Q: What surface of the target does the binder cover?

A: The target is a putative nuclease of a putative toxin-antitoxin system from Longimicrobium. The 89-residue minibinder pairs its first strand with a strand near the target's C-terminus, while its second helix meets a neighbouring loop. All structures and outcomes here come from computed predictions, not measurements.

Q: The target sequence is: MRFLADENVSALSVTLLRAANLDIESVAELAPGSADTDVLALARATGRVLITQDRDFGELIYYRGAPAPRAVIYIRRGPADLTAVGHAVAALVNSTELEITGYFTVVYEDRIRQRRLPS

The starting binder is: QPNYAPGEDWYDLEQDLRYDARGRLTSYTANLVVNLRGVRHPFEFRFTAAELRRMGIRPRRFRRRLVRLAAAGDVPAIYALARAVRRAQ

Predicted starting complex, target first:
Amino acid sequence: MRFLADENVSALSVTLLRAANLDIESVAELAPGSADTDVLALARATGRVLITQDRDFGELIYYRGAPAPRAVIYIRRGPADLTAVGHAVAALVNSTELEITGYFTVVYEDRIRQRRLPS
Amino acid sequence: QPNYAPGEDWYDLEQDLRYDARGRLTSYTANLVVNLRGVRHPFEFRFTAAELRRMGIRPRRFRRRLVRLAAAGDVPAIYALARAVRRAQ
């Protein structure tokens, strides 16, 4: 499973996930300043799971007709912890209760919601 | 649903998994809608962690079963499953 971190995912979280041997690329490194529609297109073109803290991707996919990537992980944890995204993604990858592929996954502090991506 | 063509058969699945402070699963809810030939068939499956253990239901496997039935348009089988789950709860 390969990942693309949106620009607002902290460098510390990207480093943690790379140290955990996850194949992750960062928009902050590859294409800083990219619009959300360009980030979606990149995730889709590379077959990468999009990781973001931006609420706008759900609207783009479900209501504005943007083609979905393989999966989306939206982390809704507080912004003060720069490791929150790293720990949340690592926990999802190791989960026995969830499938990541094919889903828009929203991660809260004590709750995970998933919605099937449009085909 | 946002991106389905008029008259298209479709299904939509949402899941909600809740956890305690120790990271243990406390509840699982699956909400499925199957739209088949213009008719919407809603289903809700709600489990506590105790019910999942007692009934031998694993969320990942249950989800896969729901997806297979929904993709096949097998609404009678989903109704039968819902009745069986409710009886066992």

Binder Asp12, in the first strand, forms a salt bridge with target Arg115. Does Asp12Glu improve predicted recognition?

A: No, predicted recognition worsens greatly, so the start remains the working design. The variant cannot be placed reliably, which leaves the cause unclear.

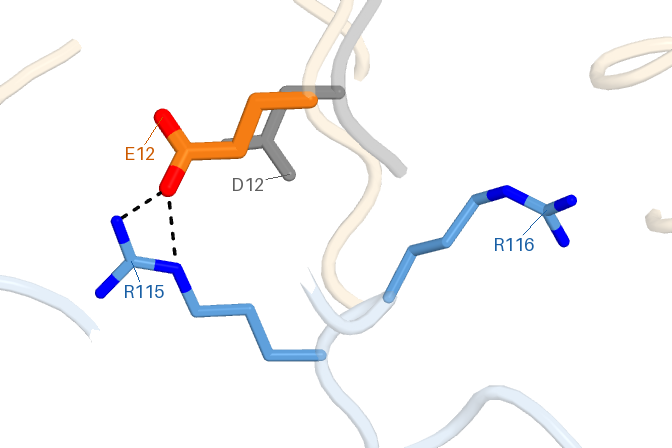
Asp12Glu near target Arg115 and Arg116, with the old side chain gray, the new one orange and target residues blue. These views use one predicted model apiece and draw its polar contacts as dashes; only those that persist from model to model count as bonds in the text.

Q: Binder Arg60, in the second helix, lies against target Thr96, Glu97 and Glu99, pairing with the last one's charge. Is Arg60Leu a predicted gain-of-binding variant?

A: Yes, it gains modelled binding and becomes the working design. Leucine meets target Leu98 and Glu99, so nonpolar contact may make up for the lost salt bridge.

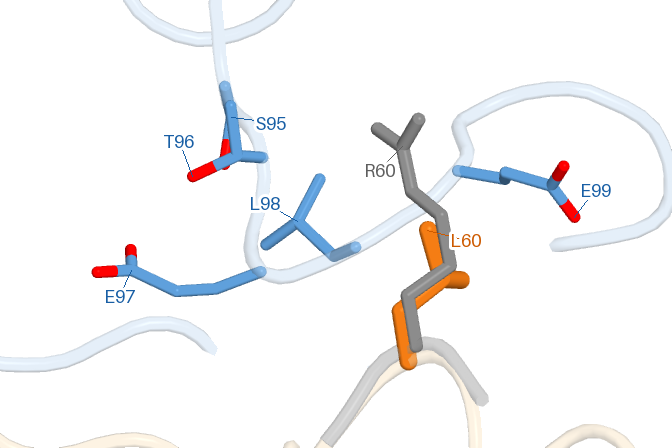
Arg60Leu beside target residues Ser95 to Glu99.

Q: Binder Tyr11 rests on target Arg116, while binder Arg63 bonds with target Glu99 and Tyr103. Would Tyr11Phe with Arg63Met be expected to mature affinity?

A: Yes, predicted affinity matures, and both replacements are kept. Phenylalanine stays on Arg116, and methionine lies against Glu99 and Tyr103. Nonpolar packing may suit these spots, though neither replacement can be credited alone.

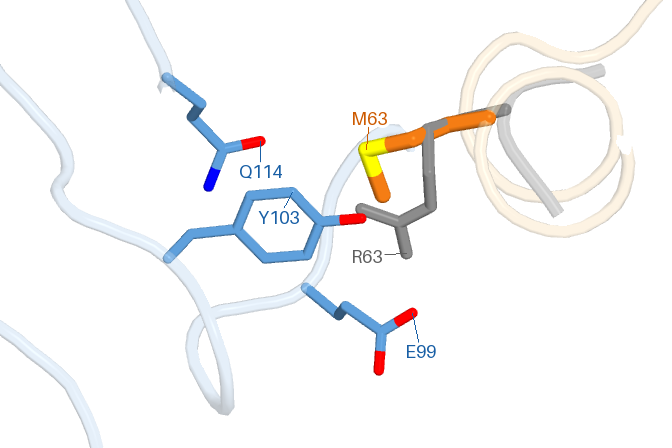
Arg63Met with target Glu99, Tyr103 and Gln114.

Q: Binder Pro76, in the third helix, has no lasting target contact. Does Pro76Ala favour or disfavour modelled binding?

A: Neither, it seems, and proline stays. Alanine makes no lasting contact either, which probably explains the indifference.

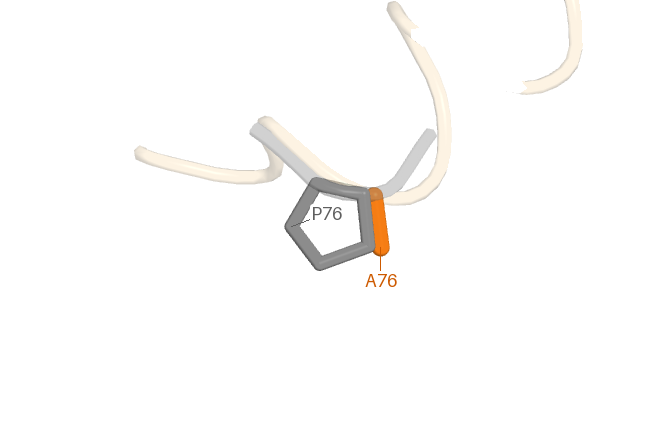
Pro76Ala, with no target residue near enough to draw.

Q: Binder Arg18 presses against target Arg111, putting two positive charges close together. In what direction, if any, would Arg18His move binding?

A: Predicted binding stays put, so arginine remains. Histidine keeps the contact without the like-charge pairing, suggesting that the repulsion costs little.

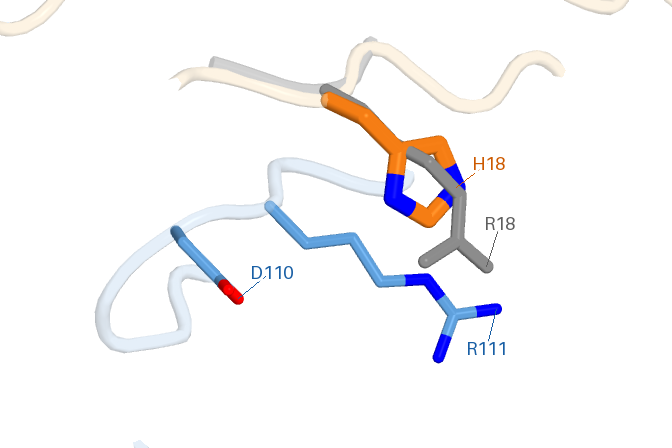
Arg18His beside target Asp110 and Arg111.

Q: Binder Met63 touches target Glu99 and Tyr103. Is Met63Pro deleterious to predicted binding?

A: Yes, severely, and it is dropped. Proline loses both contacts, and binder Leu60 leaves target Glu99. Lacking a backbone amide hydrogen, proline probably distorts the helix.

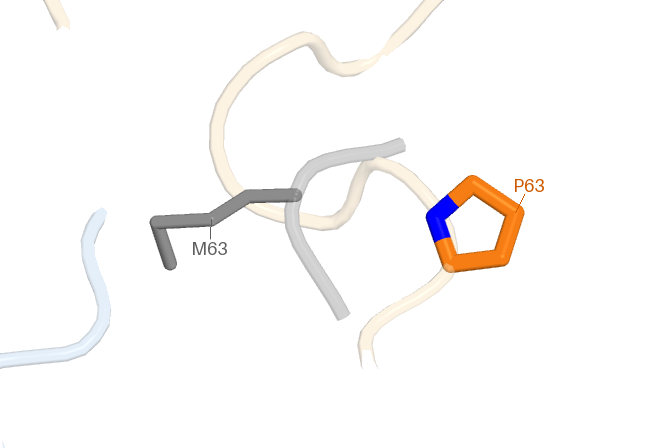
Met63Pro, with the old binder laid onto the new pose and no target residue near enough to draw.

Q: At that same spot by target Glu99 and Tyr103, does Met63Gln improve recognition?

A: No, computed recognition is about the same, and methionine stays. Glutamine touches and hydrogen-bonds to Tyr103, perhaps offsetting the lost Glu99 contact.

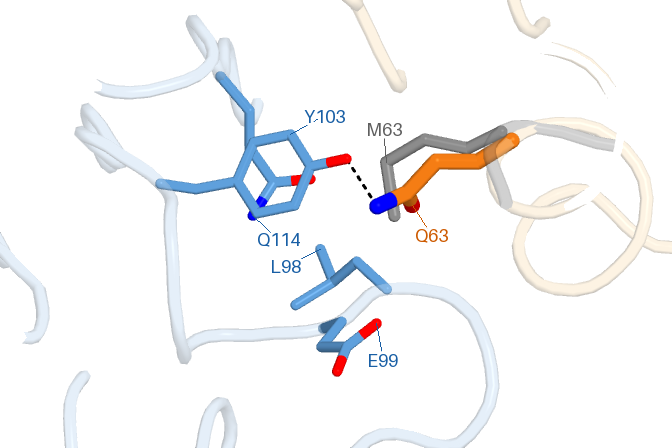
Met63Gln with target Leu98, Glu99, Tyr103 and Gln114.

Q: Binder Leu13 and Gln15 form backbone hydrogen bonds with target Arg116 and Gln114, respectively. Does a step combining Asp12Glu, Leu13His, Gln15Asp and Met63Pro gain binding?

A: No, it loses much predicted binding and is discarded. No dependable arrangement of the complex emerges. Asp12Glu and Met63Pro each do great harm alone, so the other two cannot be judged.

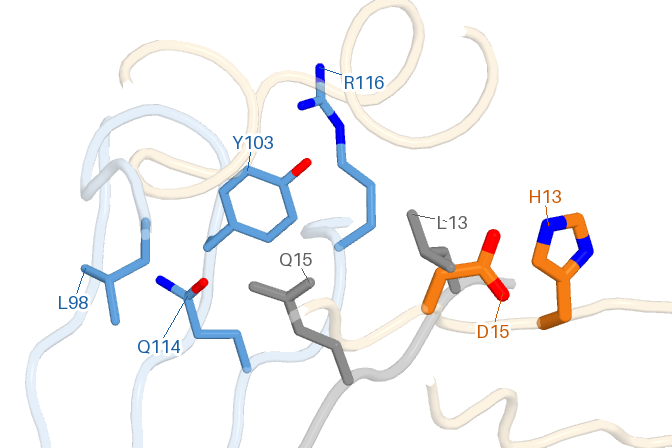
Leu13His and Gln15Asp, laid onto the earlier design's pose, near target Leu98, Tyr103, Gln114 and Arg116.

Q: Binder Asn3, in a loop, shares a backbone bond with target Tyr62. Binder Leu17 has one with target Ile112 and touches Glu97 and Leu98. Would Asn3Leu with Leu17Ile mature affinity?

A: No, predicted affinity erodes sharply, and neither is kept. Both backbone bonds survive and leucine reaches target Tyr63 and Arg64, but isoleucine loses Glu97. Its branching may fit poorly, though either replacement could be responsible.

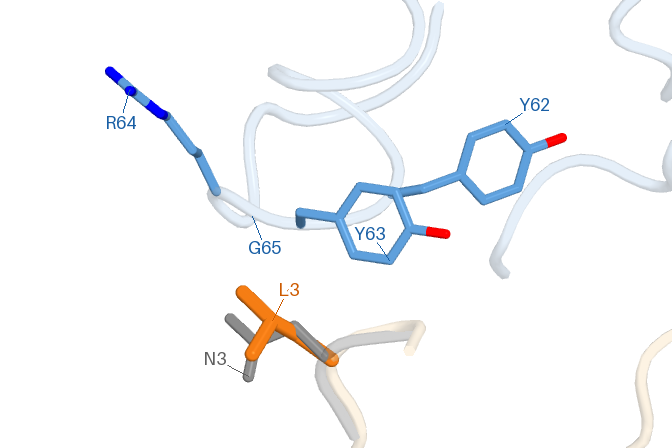
Asn3Leu beside target Tyr62, Tyr63, Arg64 and Gly65.

Q: Binder Leu60 now contacts target Glu97, Leu98 and Glu99. Does Leu60Asn favour or disfavour binding?

A: Neither, by prediction, so leucine stays. Asparagine hydrogen-bonds to the target backbone at Thr96 and, through its own backbone, at Glu97. Polar bonds apparently substitute for the lost packing.

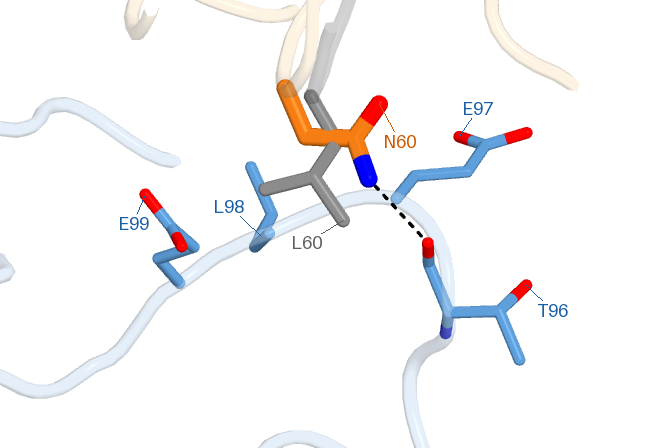
Leu60Asn beside target residues Thr96 to Glu99.

Q: Binder Leu17 leans on target Glu97 and Leu98. Which way, if any, would Leu17Tyr move binding?

A: Modelled binding holds level, and leucine is retained. Tyrosine keeps the backbone bond and covers target Leu98 and Ile112, while binder Leu60 loses Leu98, possibly an even trade.

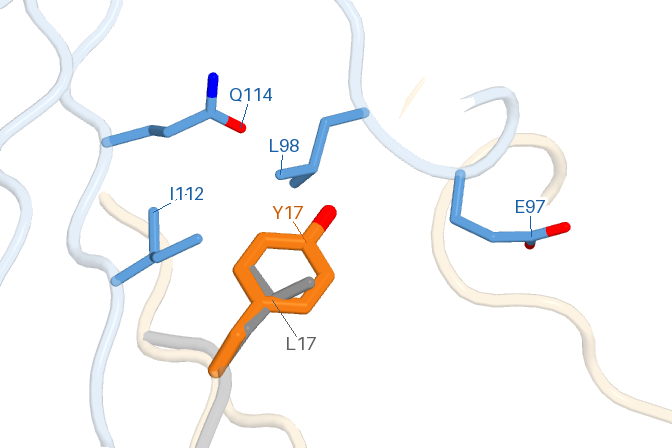
Leu17Tyr with target Glu97, Leu98, Ile112 and Gln114.

Q: Binder Phe11 rests on target Arg116, and binder Arg64 forms a salt bridge with target Glu99. Is Phe11Tyr with Arg64Tyr deleterious?

A: Yes, predicted binding suffers, and both are dropped. Binder Tyr11 adds a hydrogen bond to Arg116, while Tyr64 offers Glu99 only a hydrogen bond. Losing the charge pair is a plausible cause, but it is not isolated.

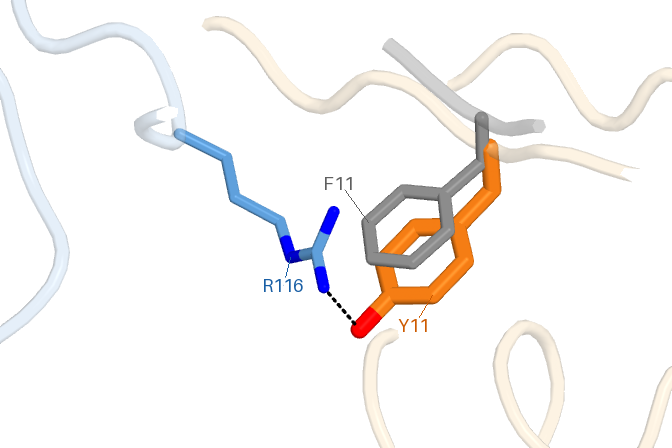
Phe11Tyr beside target Arg116.

Q: Binder Asn3 and Phe11 meet target Tyr62 and Arg116, respectively. Does Asn3Asp with Phe11Asn improve recognition?

A: No, predicted recognition worsens, so the working design stands. Aspartate only grazes Tyr62, without the backbone bond, and asparagine trades ring packing on Arg116 for a hydrogen bond. Either loss could matter.

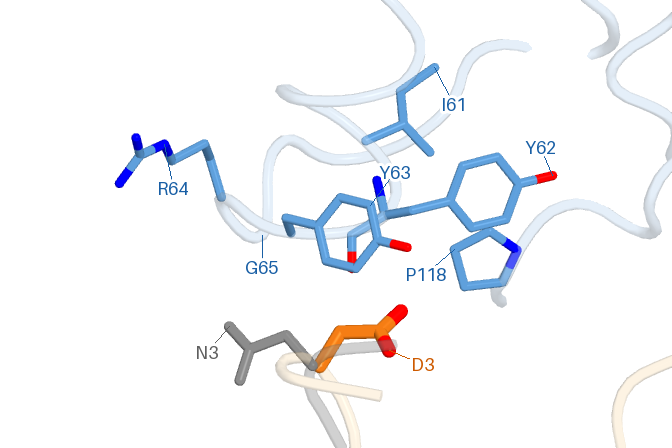
Asn3Asp near target residues Ile61 to Gly65 and Pro118.

Q: Binder Phe11, Arg18 and Met63 cover target Arg116, Arg111 and the Glu99/Tyr103 patch, while binder Leu25 brushes target Glu97. Do Phe11Leu, Arg18Val, Leu25Met and Met63Ser together gain binding?

A: No, the predicted loss is large, and none is kept. Valine and methionine preserve their positions' contacts, but leucine and serine lose steady touch, and binder Arg64 loses its salt bridge. The smaller side chains at 11 and 63 may not reach far enough.

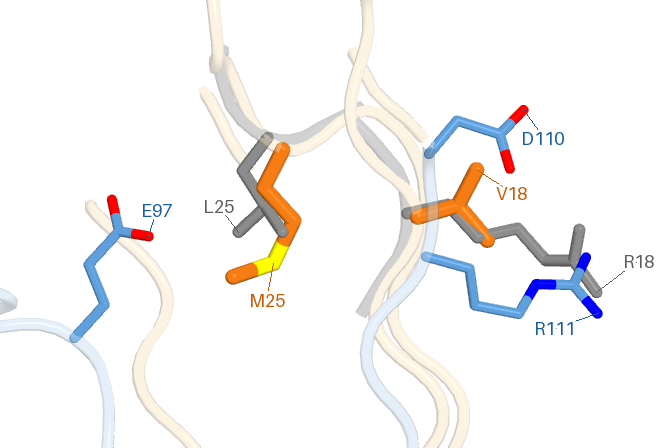
Arg18Val and Leu25Met with target Glu97, Asp110 and Arg111.

Q: Binder Tyr19 lies over target Asp110 and Ile112, hydrogen-bonding to Glu97 and the Asp110 backbone. Would Tyr19His mature affinity?

A: No, computed affinity erodes badly, so tyrosine stays. Histidine keeps both hydrogen bonds but loses the packing, suggesting that the larger ring's coverage is what counts.

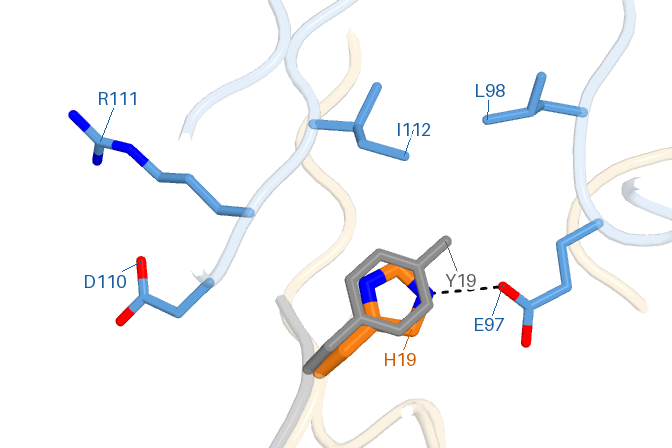
Tyr19His with target Glu97, Asp110 and Ile112.

Q: The next step combines Trp10Tyr, Asp12Ile, Leu60Arg and Met63Thr. Binder Trp10 has no lasting contact, Asp12 pairs with target Arg115, and Leu60 and Met63 span target Glu97 to Glu99 and Tyr103. Does this favour or disfavour binding?

A: It favours predicted binding and becomes the working design. Binder Arg60 stretches along target Thr96 to Glu99, with a backbone bond to Glu97. Tyrosine stays out of steady contact, isoleucine skims Arg115, and threonine skims Tyr103. Binder Asn3 and Arg64 gain packing against target Pro118 and Glu99, respectively. Broader loop coverage may help, but leucine beats arginine at 60 in the starting context, and no single replacement earns the credit.

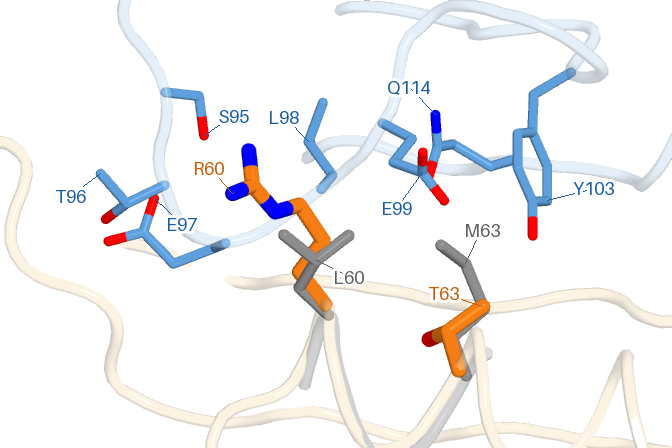
Leu60Arg and Met63Thr with target Ser95 to Glu99, Tyr103 and Gln114.

Q: Binder Pro2, in a loop, sits against target Tyr63. In what direction would Pro2Trp move binding?

A: Downward, by prediction, so proline stays. Tryptophan instead touches target Tyr62, Arg115 and Arg116. Those contacts do not explain the decline, though its bulk may displace the loop.

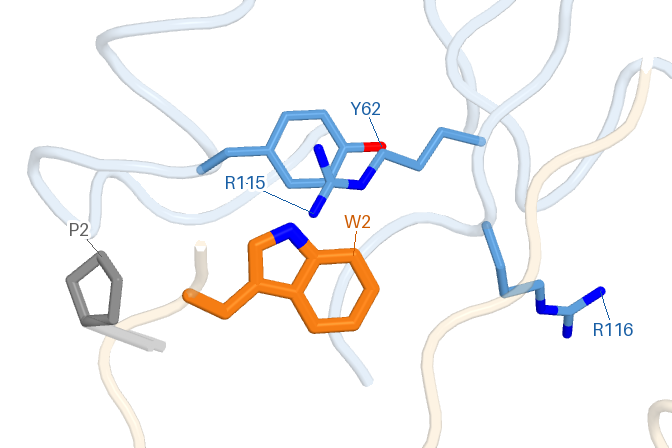
Pro2Trp near target Tyr62, Arg115 and Arg116, with the old binder laid onto the new pose.

Q: Binder Val67, in the second helix, touches target Arg116. Is Val67Asp deleterious?

A: No, it is predicted to be neutral, and valine remains. Aspartate adds a salt bridge to Arg116 and a hydrogen bond to target Tyr103, perhaps just repaying the cost of stripping water from its charge.

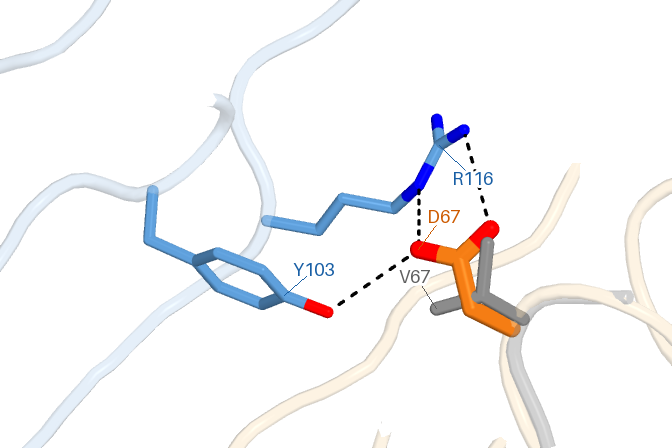
Val67Asp with target Tyr103 and Arg116.

Q: Binder Tyr19 still covers target Asp110 and Ile112. Does Tyr19Val improve recognition?

A: No, modelled recognition worsens, and tyrosine is kept. Valine retains the backbone bond and contact with Asp110 but, like histidine, misses Ile112, again pointing to that packing.

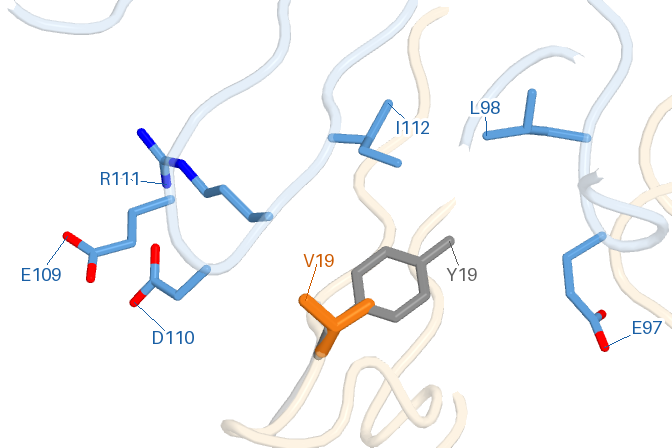
Tyr19Val with target Glu97, Leu98 and Glu109 to Ile112.

Q: Which design ranks best overall?

A: The one carrying Trp10Tyr, Tyr11Phe, Asp12Ile and Arg63Thr relative to the start, with Arg60 restored. It is predicted to bind far better than the start, through a confidently modelled interface.

Its sequence is: QPNYAPGEDYFILEQDLRYDARGRLTSYTANLVVNLRGVRHPFEFRFTAAELRRMGIRPRRFTRRLVRLAAAGDVPAIYALARAVRRAQ

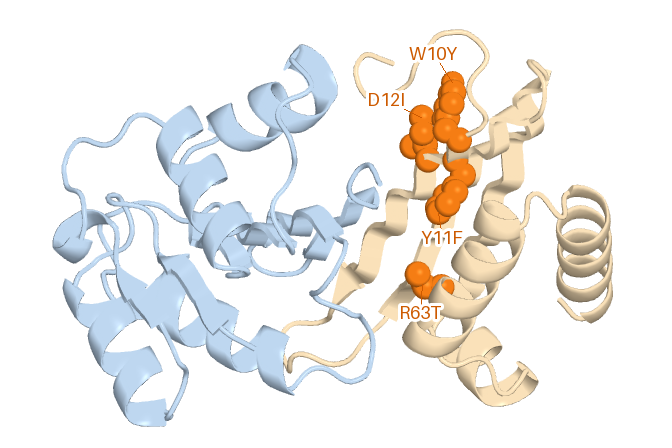
The whole final complex, with the target pale blue, the binder pale orange and side chains that differ from the start as orange spheres.

Q: What does this target want from a binder?

A: The predictions favour a strand whose residues 13, 15, 17 and 19 pair through their backbones with target Arg116, Gln114, Ile112 and Asp110. The clearest side-chain preference is binder Tyr19, whose ring covers target Ile112. Leucine or tyrosine suits binder position 17, and proline beats tryptophan at 2. Combined replacements suggest, less firmly, keeping binder Phe11 on target Arg116 and binder Arg64 paired with target Glu99.

Binder position 60 accommodates leucine, asparagine or arginine, and 63 accommodates methionine, glutamine or threonine, depending on context. The predictions argue against proline at 63, smaller side chains at 19 and glutamate at 12, although the best design needs no salt bridge there. Extra hydrogen bonds or charge pairs do not by themselves ensure better predicted binding.